# A nanobody on the helical face of VapC

On one face of ribonuclease VapC from Thermodesulfobacteriota, a phenylalanine juts from a helix where all three binding loops of a nanobody can reach it. That face was the target of this design run.

Target sequence: MGYMLDTNTCINLIKHRPASIQKKLSSIAVGEVAVSSMVAAELWYGVANSRKKKENQEALEDFFHHVDVLHWPKEAARLYGEIRTELKRNGTPIGAMDLLIAVHGMFLNTILVTDNEKEFAQVPGLKIENWVNR

Starting nanobody: QVQLQESGGGLVQAGGSLRLSCAVSGSISNITIMDWYRQAPGKQRELVASLFGNGYALYADSVKGRFTITRDNAKNTVYLQMNSLKPEDTAVYYCHALYLISFRETELEDYWGQGTQVTVSS

Predicted starting complex, target first:
Amino acid sequence: MGYMLDTNTCINLIKHRPASIQKKLSSIAVGEVAVSSMVAAELWYGVANSRKKKENQEALEDFFHHVDVLHWPKEAARLYGEIRTELKRNGTPIGAMDLLIAVHGMFLNTILVTDNEKEFAQVPGLKIENWVNR
Amino acid sequence: QVQLQESGGGLVQAGGSLRLSCAVSGSISNITIMDWYRQAPGKQRELVASLFGNGYALYADSVKGRFTITRDNAKNTVYLQMNSLKPEDTAVYYCHALYLISFRETELEDYWGQGTQVTVSS
Repeated sequence: MGYMLDTNTCINLIKHRPASIQKKLSSIAVGEVAVSSMVAAELWYGVANSRKKKENQEALEDFFHHVDVLHWPKEAARLYGEIRTELKRNGTPIGAMDLLIAVHGMFLNTILVTDNEKEFAQVPGLKIENWVNR
Repeated sequence: QVQLQESGGGLVQAGGSLRLSCAVSGSISNITIMDWYRQAPGKQRELVASLFGNGYALYADSVKGRFTITRDNAKNTVYLQMNSLKPEDTAVYYCHALYLISFRETELEDYWGQGTQVTVSS
């Protein structure tokens, strides 16, 4: 069972290095933690939009030495469209980027690691964990 | 080598039912998508139903409410329950599986069954 990290979890790892997340990571086998290319895109936007671009680029590149960045598979595209339509019909839409990240995790049958449990719990069939919890 | 074997096809009167089976020679747990396609003579192959590894199912509009896709992990088998059959459902039905070969590389490989004939008489 693999783990995929959302953007906020990655930011916490890079900037705050909380002990609970580091302990969890040390217990997980190498190659079982990944991020979507969509998360990588958001993290690179954060670098480009920052005041300390060189420092933040170095931190992000170092982070990517420890987690795999997975391309978003085209075969998941229909699942994305169908779930987005279902969420809209149910009156519980989530952001498009968050849904791309969630569907990537679902397609690969992984656990999505996020601290935004309320939003992601609306996605049918998504397995979630929160590594910030106490 | 993974092999897919369809069964359960045949001749049925309009309004009848059939259940197709797709037996998988390997573990079904590595499959990210299990699909049923169909192809009528002179027509393009079309997607009928999809079942994702997390249990989410999708259907073509032409079969919604009549067809149900399910899986039995213990038997390594996927089913297509076809109810209220119409002559327009006449086709060769194909089972298709998309396997996750490598998680880190996101390496996917697809496998096809040989097909089973479904004929719906009016």

Every structure and binding outcome here came from computation, with nothing measured in the lab. Residues are numbered sequentially along each chain, not by an antibody scheme, and belong to the binder unless labelled as the target's.

That phenylalanine, target Phe107, touched Thr32 and Ile33 of CDR1, Phe52 of CDR2 and Leu108 of CDR3. To one side, CDR2 followed the helix bearing target Arg78, Leu79, Glu82 and Glu86. To the other, CDR3 reached a hydrophobic patch around target Leu70 and the target's own Leu108.

## CDR3 and the hydrophobic patch

The first mutant had tyrosine in place of both Ser50 and Leu100, tryptophan in place of Phe103 and leucine in place of Thr106. Ser50 had grazed target Arg78, Leu100 and Phe103 had covered the patch, and Thr106 had met target His71 and Pro73. Predicted binding was far looser than at the start, with no reliable pose. Four larger side chains may have crowded the interface.

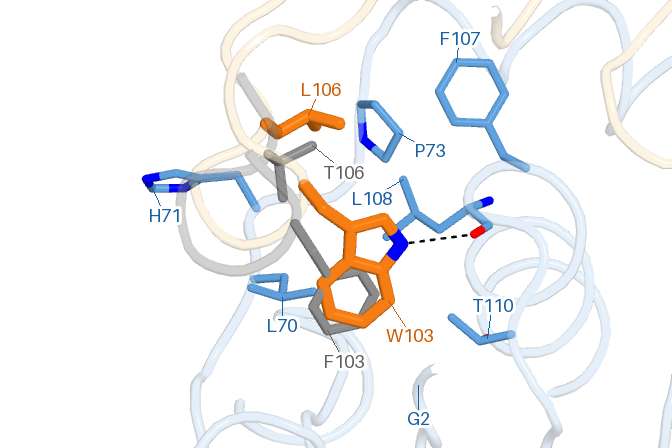
Tryptophan in place of Phe103 and leucine in place of Thr106, with old side chains gray, new ones orange and target residues, including Leu70 and Pro73, blue. Only one of the repeated predictions is pictured each time, with dashes for its possible hydrogen bonds; the discussion ignores those that don't recur across predictions.

Next came aspartate in place of Phe52, leucine in place of Phe103 and phenylalanine in place of Arg104. The originals had touched target Leu79 and Phe107, the patch, and target Asp68, respectively. This mutant was expected to associate far less readily than the start and found no convincing position. Losing two aromatic rings and a salt bridge was probably too much.

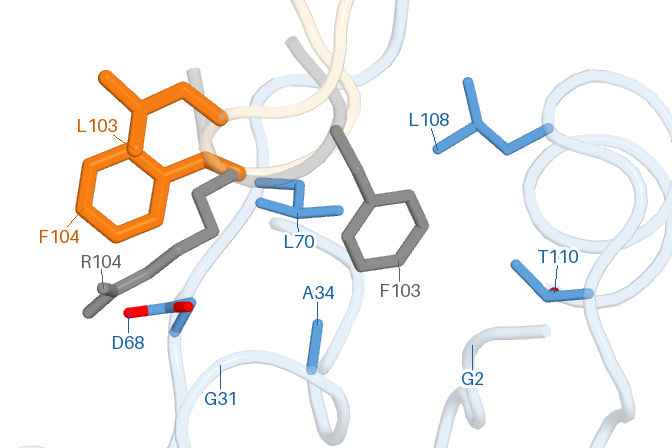
Leucine in place of Phe103 and phenylalanine in place of Arg104, laid onto the earlier pose near target Asp68 and Leu70.

Tyrosine in place of Thr32 and arginine in place of Thr106 changed contacts with target Phe107 and with target His71 and Pro73. Computed affinity fell far below the start's, leaving the pose uncertain. Either site may have lacked room for so long a side chain.

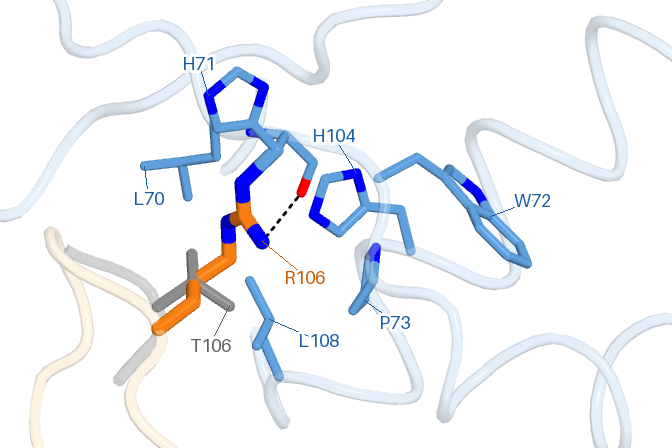
Arginine in place of Thr106, near target His71 and Pro73.

## Around target Arg78 and Phe107

Valine in place of Ile33 trimmed a neighbor of target Phe107, while lysine in place of Tyr59 altered a CDR2 position with no lasting contact. The pair produced tighter predicted binding and became the best design so far. Neither new residue held the target steadily, but Asp35 gained a salt bridge to target Arg78, suggesting an indirect effect on how the binder sat.

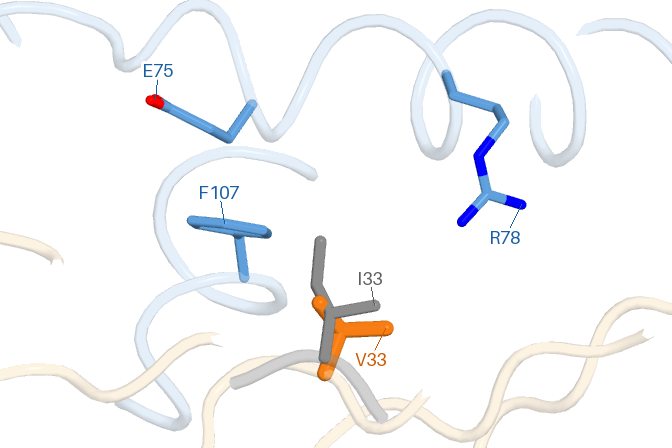
Valine in place of Ile33, with target Glu75, Arg78 and Phe107.

The next mutant had alanine in place of Ser50, histidine in place of Tyr56 and glutamine in place of Leu100. Ser50 and Tyr56 had hydrogen-bonded to target Arg78 and Glu86, respectively, and Leu100 had touched target Leu108. Modelled association was much poorer than for the best design so far, with no dependable pose. Removing two hydroxyls while making a greasy contact polar could explain it.

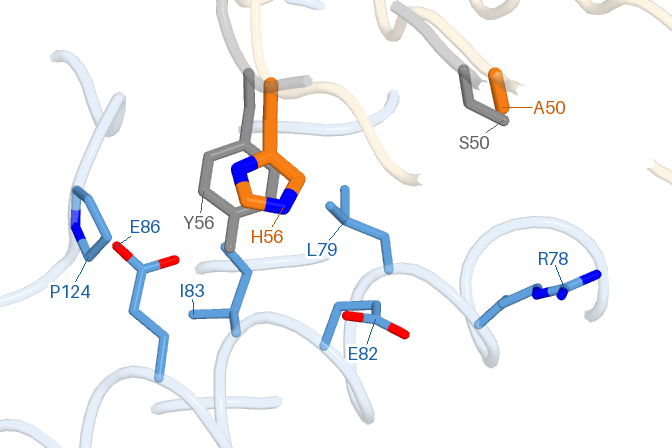
Histidine in place of Tyr56 and alanine in place of Ser50, near target Arg78 and Glu86.

Glycine in place of Asp35 and valine in place of Leu98 shortened the partners of target Arg78 and Glu75. Predicted affinity went down. Neither replacement kept its contact, and Ser50 lost its hydrogen bond too, so the cost may have been cumulative.

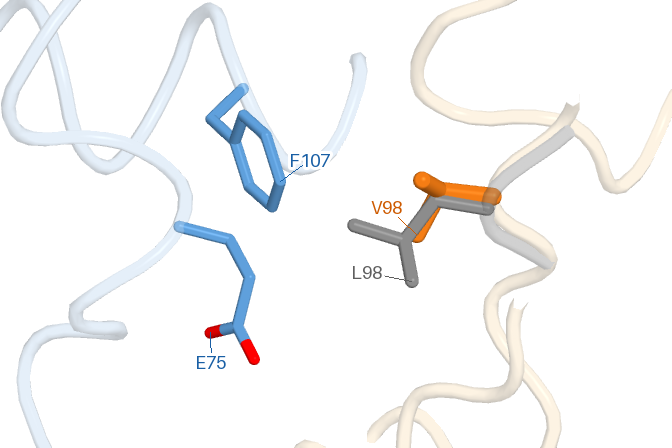
Valine in place of Leu98, with target Glu75 and Phe107.

In CDR3, valine in place of Thr106, beside target His71 and Pro73, came with glutamate in place of Leu108, which had rested against target Glu75 and Phe107. Modelled binding was looser. Val106 moved to target Phe107, Glu108 made no steady contact, and Phe103 slid partly off the patch. Repulsion between the new glutamate and target Glu75 may have displaced the loop.

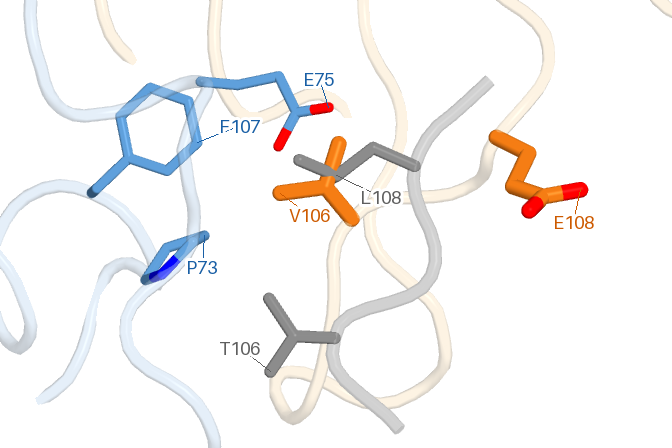
Valine in place of Thr106 and glutamate in place of Leu108 near target Glu75 and Phe107, with the old binder laid onto the new pose.

Another mutant put glutamine in place of both Asp35 and Leu108, and aspartate in place of Phe52. Asp35 had paired with target Arg78, and the other two had flanked target Phe107. It was predicted to associate far less readily and could not be placed reliably, plausibly because polar groups make poor neighbors for that ring.

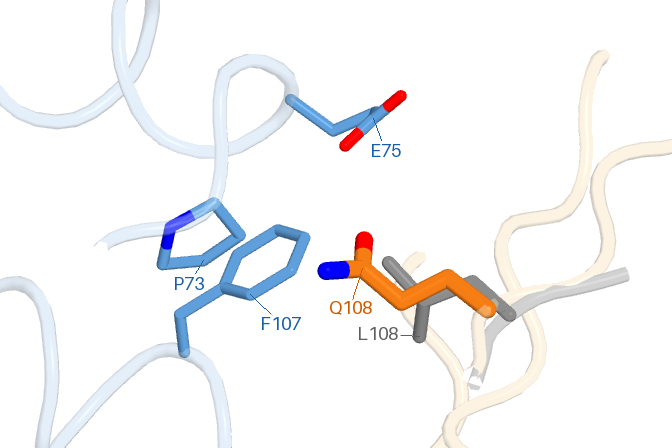
Glutamine in place of Leu108, near target Pro73, Glu75 and Phe107.

Isoleucine in place of Thr106 and phenylalanine in place of Leu108 enlarged the residues facing target His71, Pro73, Glu75 and Phe107. Computed affinity stayed about level, and the changes were not kept. Ile106 added contacts with the patch and Phe108 with target Pro73, while the Asp35 salt bridge disappeared. Hydrophobic bulk seemed tolerable here without being an advantage.

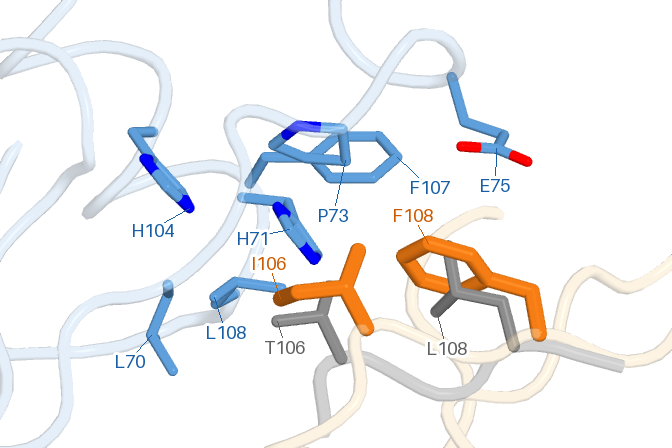
Isoleucine in place of Thr106 and phenylalanine in place of Leu108, near target Leu70, Pro73 and Phe107.

## CDR2 along the helices

Tyrosine in place of Phe52, isoleucine in place of Leu58 and threonine in place of Glu105 came together. Phe52 had spanned target Leu79 and Phe107, Leu58 had touched target Glu82, and Glu105 had brushed target His71. Predicted binding tightened, and all three were carried forward. Tyr52 preserved the ring contacts, Ile58 also reached target Arg78, and Thr105 had no steady partner. Asp35 and Ser50 lost their bonds to target Arg78, so those were apparently dispensable. No single change could be credited.

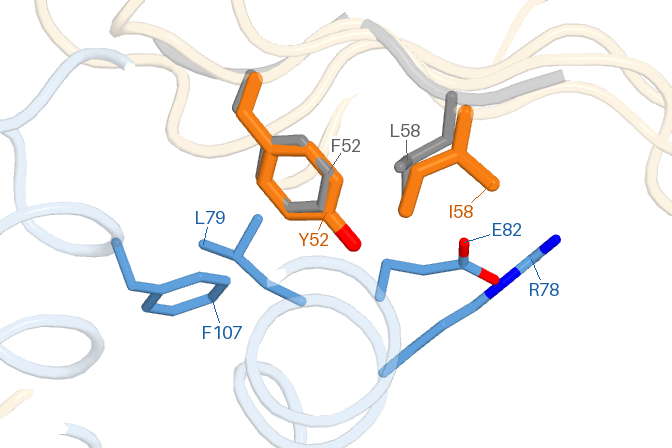
Tyrosine in place of Phe52 and isoleucine in place of Leu58, with target Arg78, Leu79, Glu82 and Phe107.

Then came glycine in place of Ser50, phenylalanine in place of Tyr52, serine in place of Tyr56 and histidine in place of Leu108. Ser50 had been idle, Tyr52 and Leu108 had bordered target Phe107, and Tyr56 had engaged target Leu79, Ile83, Glu86 and Pro124. Expected association was far poorer, with no trustworthy pose. Phenylalanine had served at 52 before, making the other changes likelier causes.

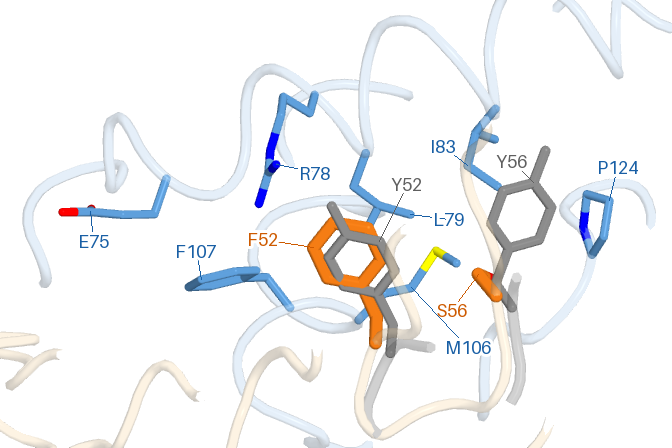
Serine in place of Tyr56 and phenylalanine in place of Tyr52, near target Leu79, Ile83 and Phe107.

Tyrosine in place of Ser29, which had no stable contact, accompanied alanine in place of Gly53, which had skimmed target Asn109. Predicted affinity was essentially flat, and neither was kept. Tyr29 stayed free, Ala53 met target Asn109 and Asn54 met target Met106, apparently to little effect.

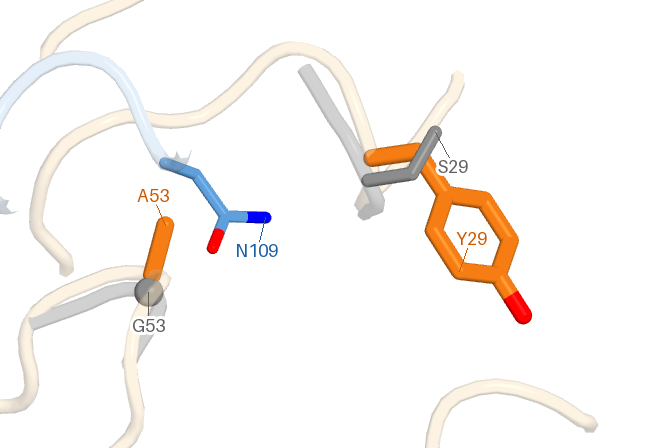
Alanine in place of Gly53 and tyrosine in place of Ser29, with target Asn109.

The following mutant had alanine in place of Ser29, serine in place of Tyr52, aspartate in place of Ile58 and phenylalanine in place of Leu108. Ser29 had been free, Ile58 had lain against target Arg78 and Glu82, and the others against target Phe107. Computed binding was far looser, although Phe108 widened its contacts and Asp35 and Tyr37 bonded to target Arg78. Ser52 lost the ring's contacts and Asp58 sat by the like charge of target Glu82, both plausible causes.

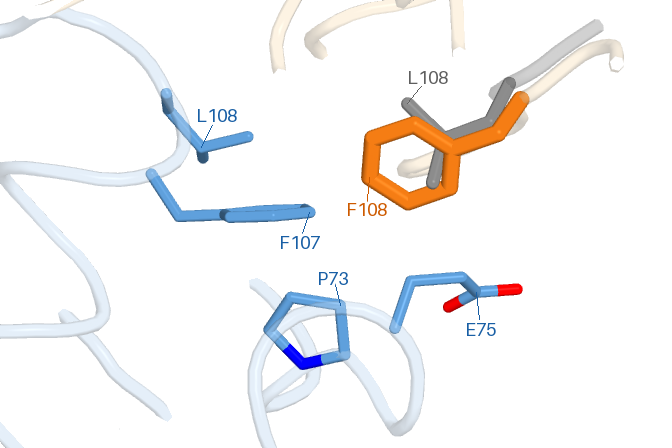
Phenylalanine in place of the binder's Leu108, near target Pro73, Phe107 and Leu108.

Alanine in place of Gly53 returned with lysine in place of Tyr56, methionine in place of Ile58 and asparagine in place of Thr106. The old partners included target Asn109, Glu86, Arg78 and Pro73, in that order. The mutant was predicted to associate much less readily. Lys56 formed a salt bridge to target Glu86 and Asn106 hydrogen-bonded to target His71, while Met58 lost target Arg78. The new polar bonds may not have repaid the cost of shedding water and losing a ring.

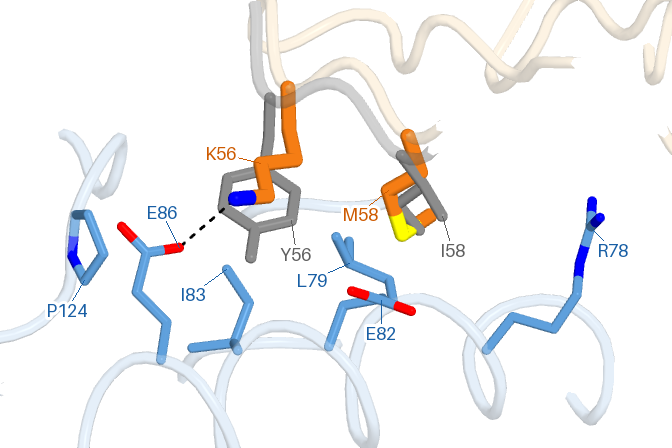
Lysine in place of Tyr56 and methionine in place of Ile58, near target Glu82, Ile83 and Glu86.

## The rims at target Asn109 and His71

Valine in place of both Thr32 and Thr106 joined alanine in place of Gly53 and proline in place of Asn54. The threonines had touched target Phe107 and Pro73, while Gly53 and Asn54 had only grazed the rim around target Asn109. Computed affinity rose, making this the best design so far. Val32 kept target Phe107, Ala53 met target Asn109, Pro54 met target Met106 and Gly125, and Val106 covered target Leu70, His71 and Pro73. Together, these compact nonpolar residues probably fitted more snugly, and proline may have stiffened CDR2.

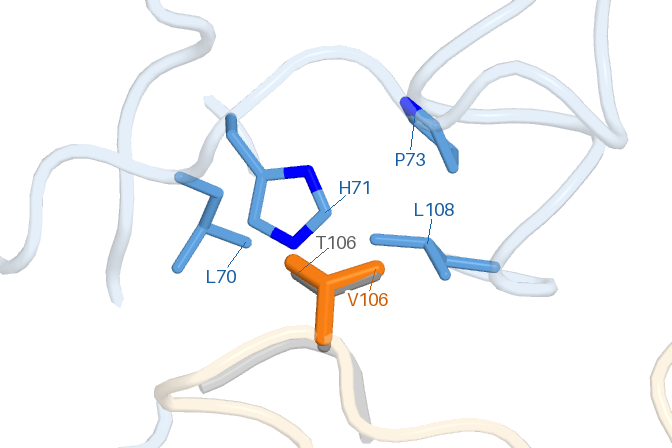
Valine in place of Thr106, near target Leu70, His71 and Pro73.

Next were phenylalanine in place of Tyr56, serine in place of Thr105 and isoleucine in place of both Leu98 and Leu108. Tyr56 had hydrogen-bonded to target Glu86, Thr105's backbone to target His71, and both leucines had touched target Glu75. Predicted binding loosened. Ser105 kept the backbone bond, but Phe56 lacked the bonding hydroxyl and neither isoleucine reached target Glu75, suggesting that fine details of shape mattered.

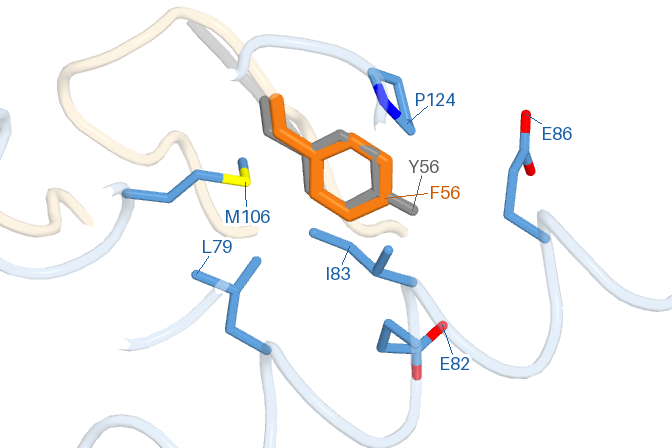
Phenylalanine in place of Tyr56, near target Leu79, Ile83 and Glu86.

Phenylalanine in place of Val32, methionine in place of Pro54, leucine in place of Phe103 and serine in place of Thr105 altered contacts with target Phe107, target Gly125, the patch and target His71, respectively. Modelled association was far poorer. Phe32 added target Leu108, but Met54 lost target Gly125, Leu103 lost target Ala34 and Thr110, and the backbone bond vanished. Leu100 and Val106 also shed contacts, suggesting that CDR3 had been unseated.

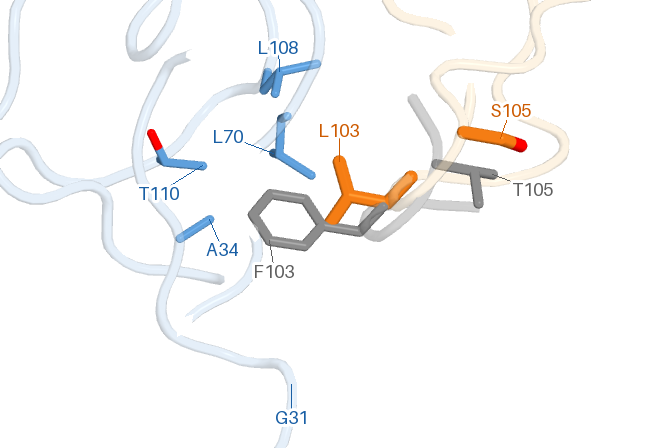
Leucine in place of Phe103 and serine in place of Thr105, with target Ala34, Leu70 and Thr110.

A CDR2 mutant had histidine in place of Tyr52, lysine in place of Ala53, arginine in place of Pro54 and phenylalanine in place of Ile58. The old partners included target Phe107, Asn109, Met106 and Arg78, respectively. Predicted affinity dropped steeply. His52 and Lys53 kept their partners, but Phe58 lost target Arg78. Arg54 hydrogen-bonded to target Asn109 and Thr110 yet lay near target Lys127, where repulsion may have offset those bonds.

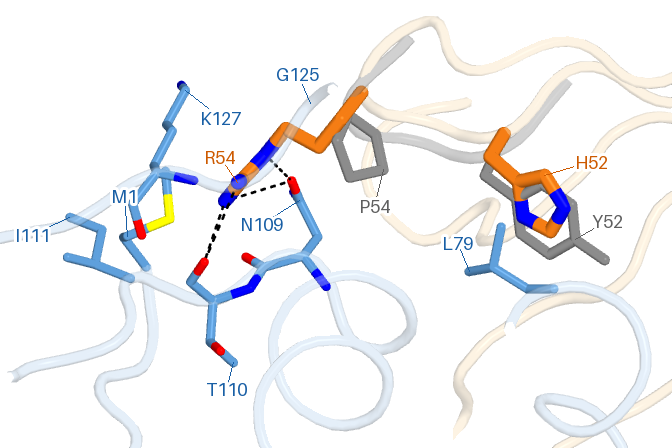
Arginine in place of Pro54 and histidine in place of Tyr52, near target Leu79, Asn109 and Lys127.

## The whole interface

The best design overall carried Val32, Val33, Tyr52, Ala53, Pro54, Ile58, Lys59, Thr105 and Val106. It was predicted to bind far better than the start, with a confidently modelled interface.

Final nanobody: QVQLQESGGGLVQAGGSLRLSCAVSGSISNIVVMDWYRQAPGKQRELVASLYAPGYAIKADSVKGRFTITRDNAKNTVYLQMNSLKPEDTAVYYCHALYLISFRTVELEDYWGQGTQVTVSS

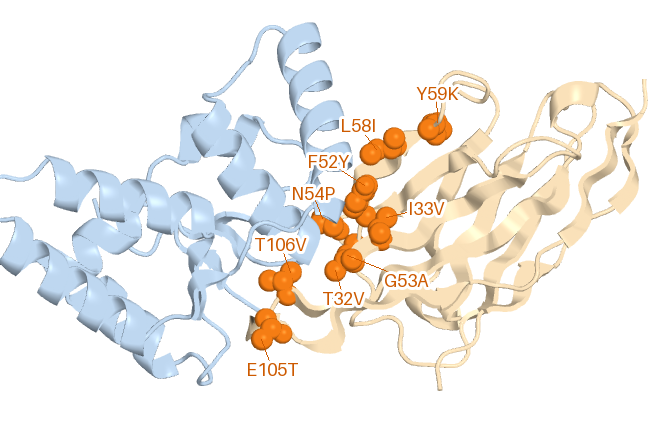
The final complex, with the target pale blue, the binder pale orange and side chains that differ from the start as orange spheres.

Because changes always came in groups, preferences at single positions are inferences. The predictions favored a largely nonpolar collar around target Phe107, made of a small residue at 32, a phenylalanine or tyrosine ring at 52 and a hydrophobic residue at 108. Along the helix, they favored Tyr56, with its ring on target Leu79 and Ile83 and its hydroxyl at target Glu86, supported by Ile58 and Leu98. Over the patch they favored Leu100 and Phe103, with Arg104 paired to target Asp68, and at the rims compact nonpolar residues at 53, 54 and 106.

The predictions went against mutants that removed the rings at 52, 56 or 103, made the binder's position 108 polar, or set like charges beside target Glu75, Glu82 or Lys127. Extra salt bridges and hydrogen bonds did not rescue such designs, so close nonpolar fit appeared to come first on this face of VapC.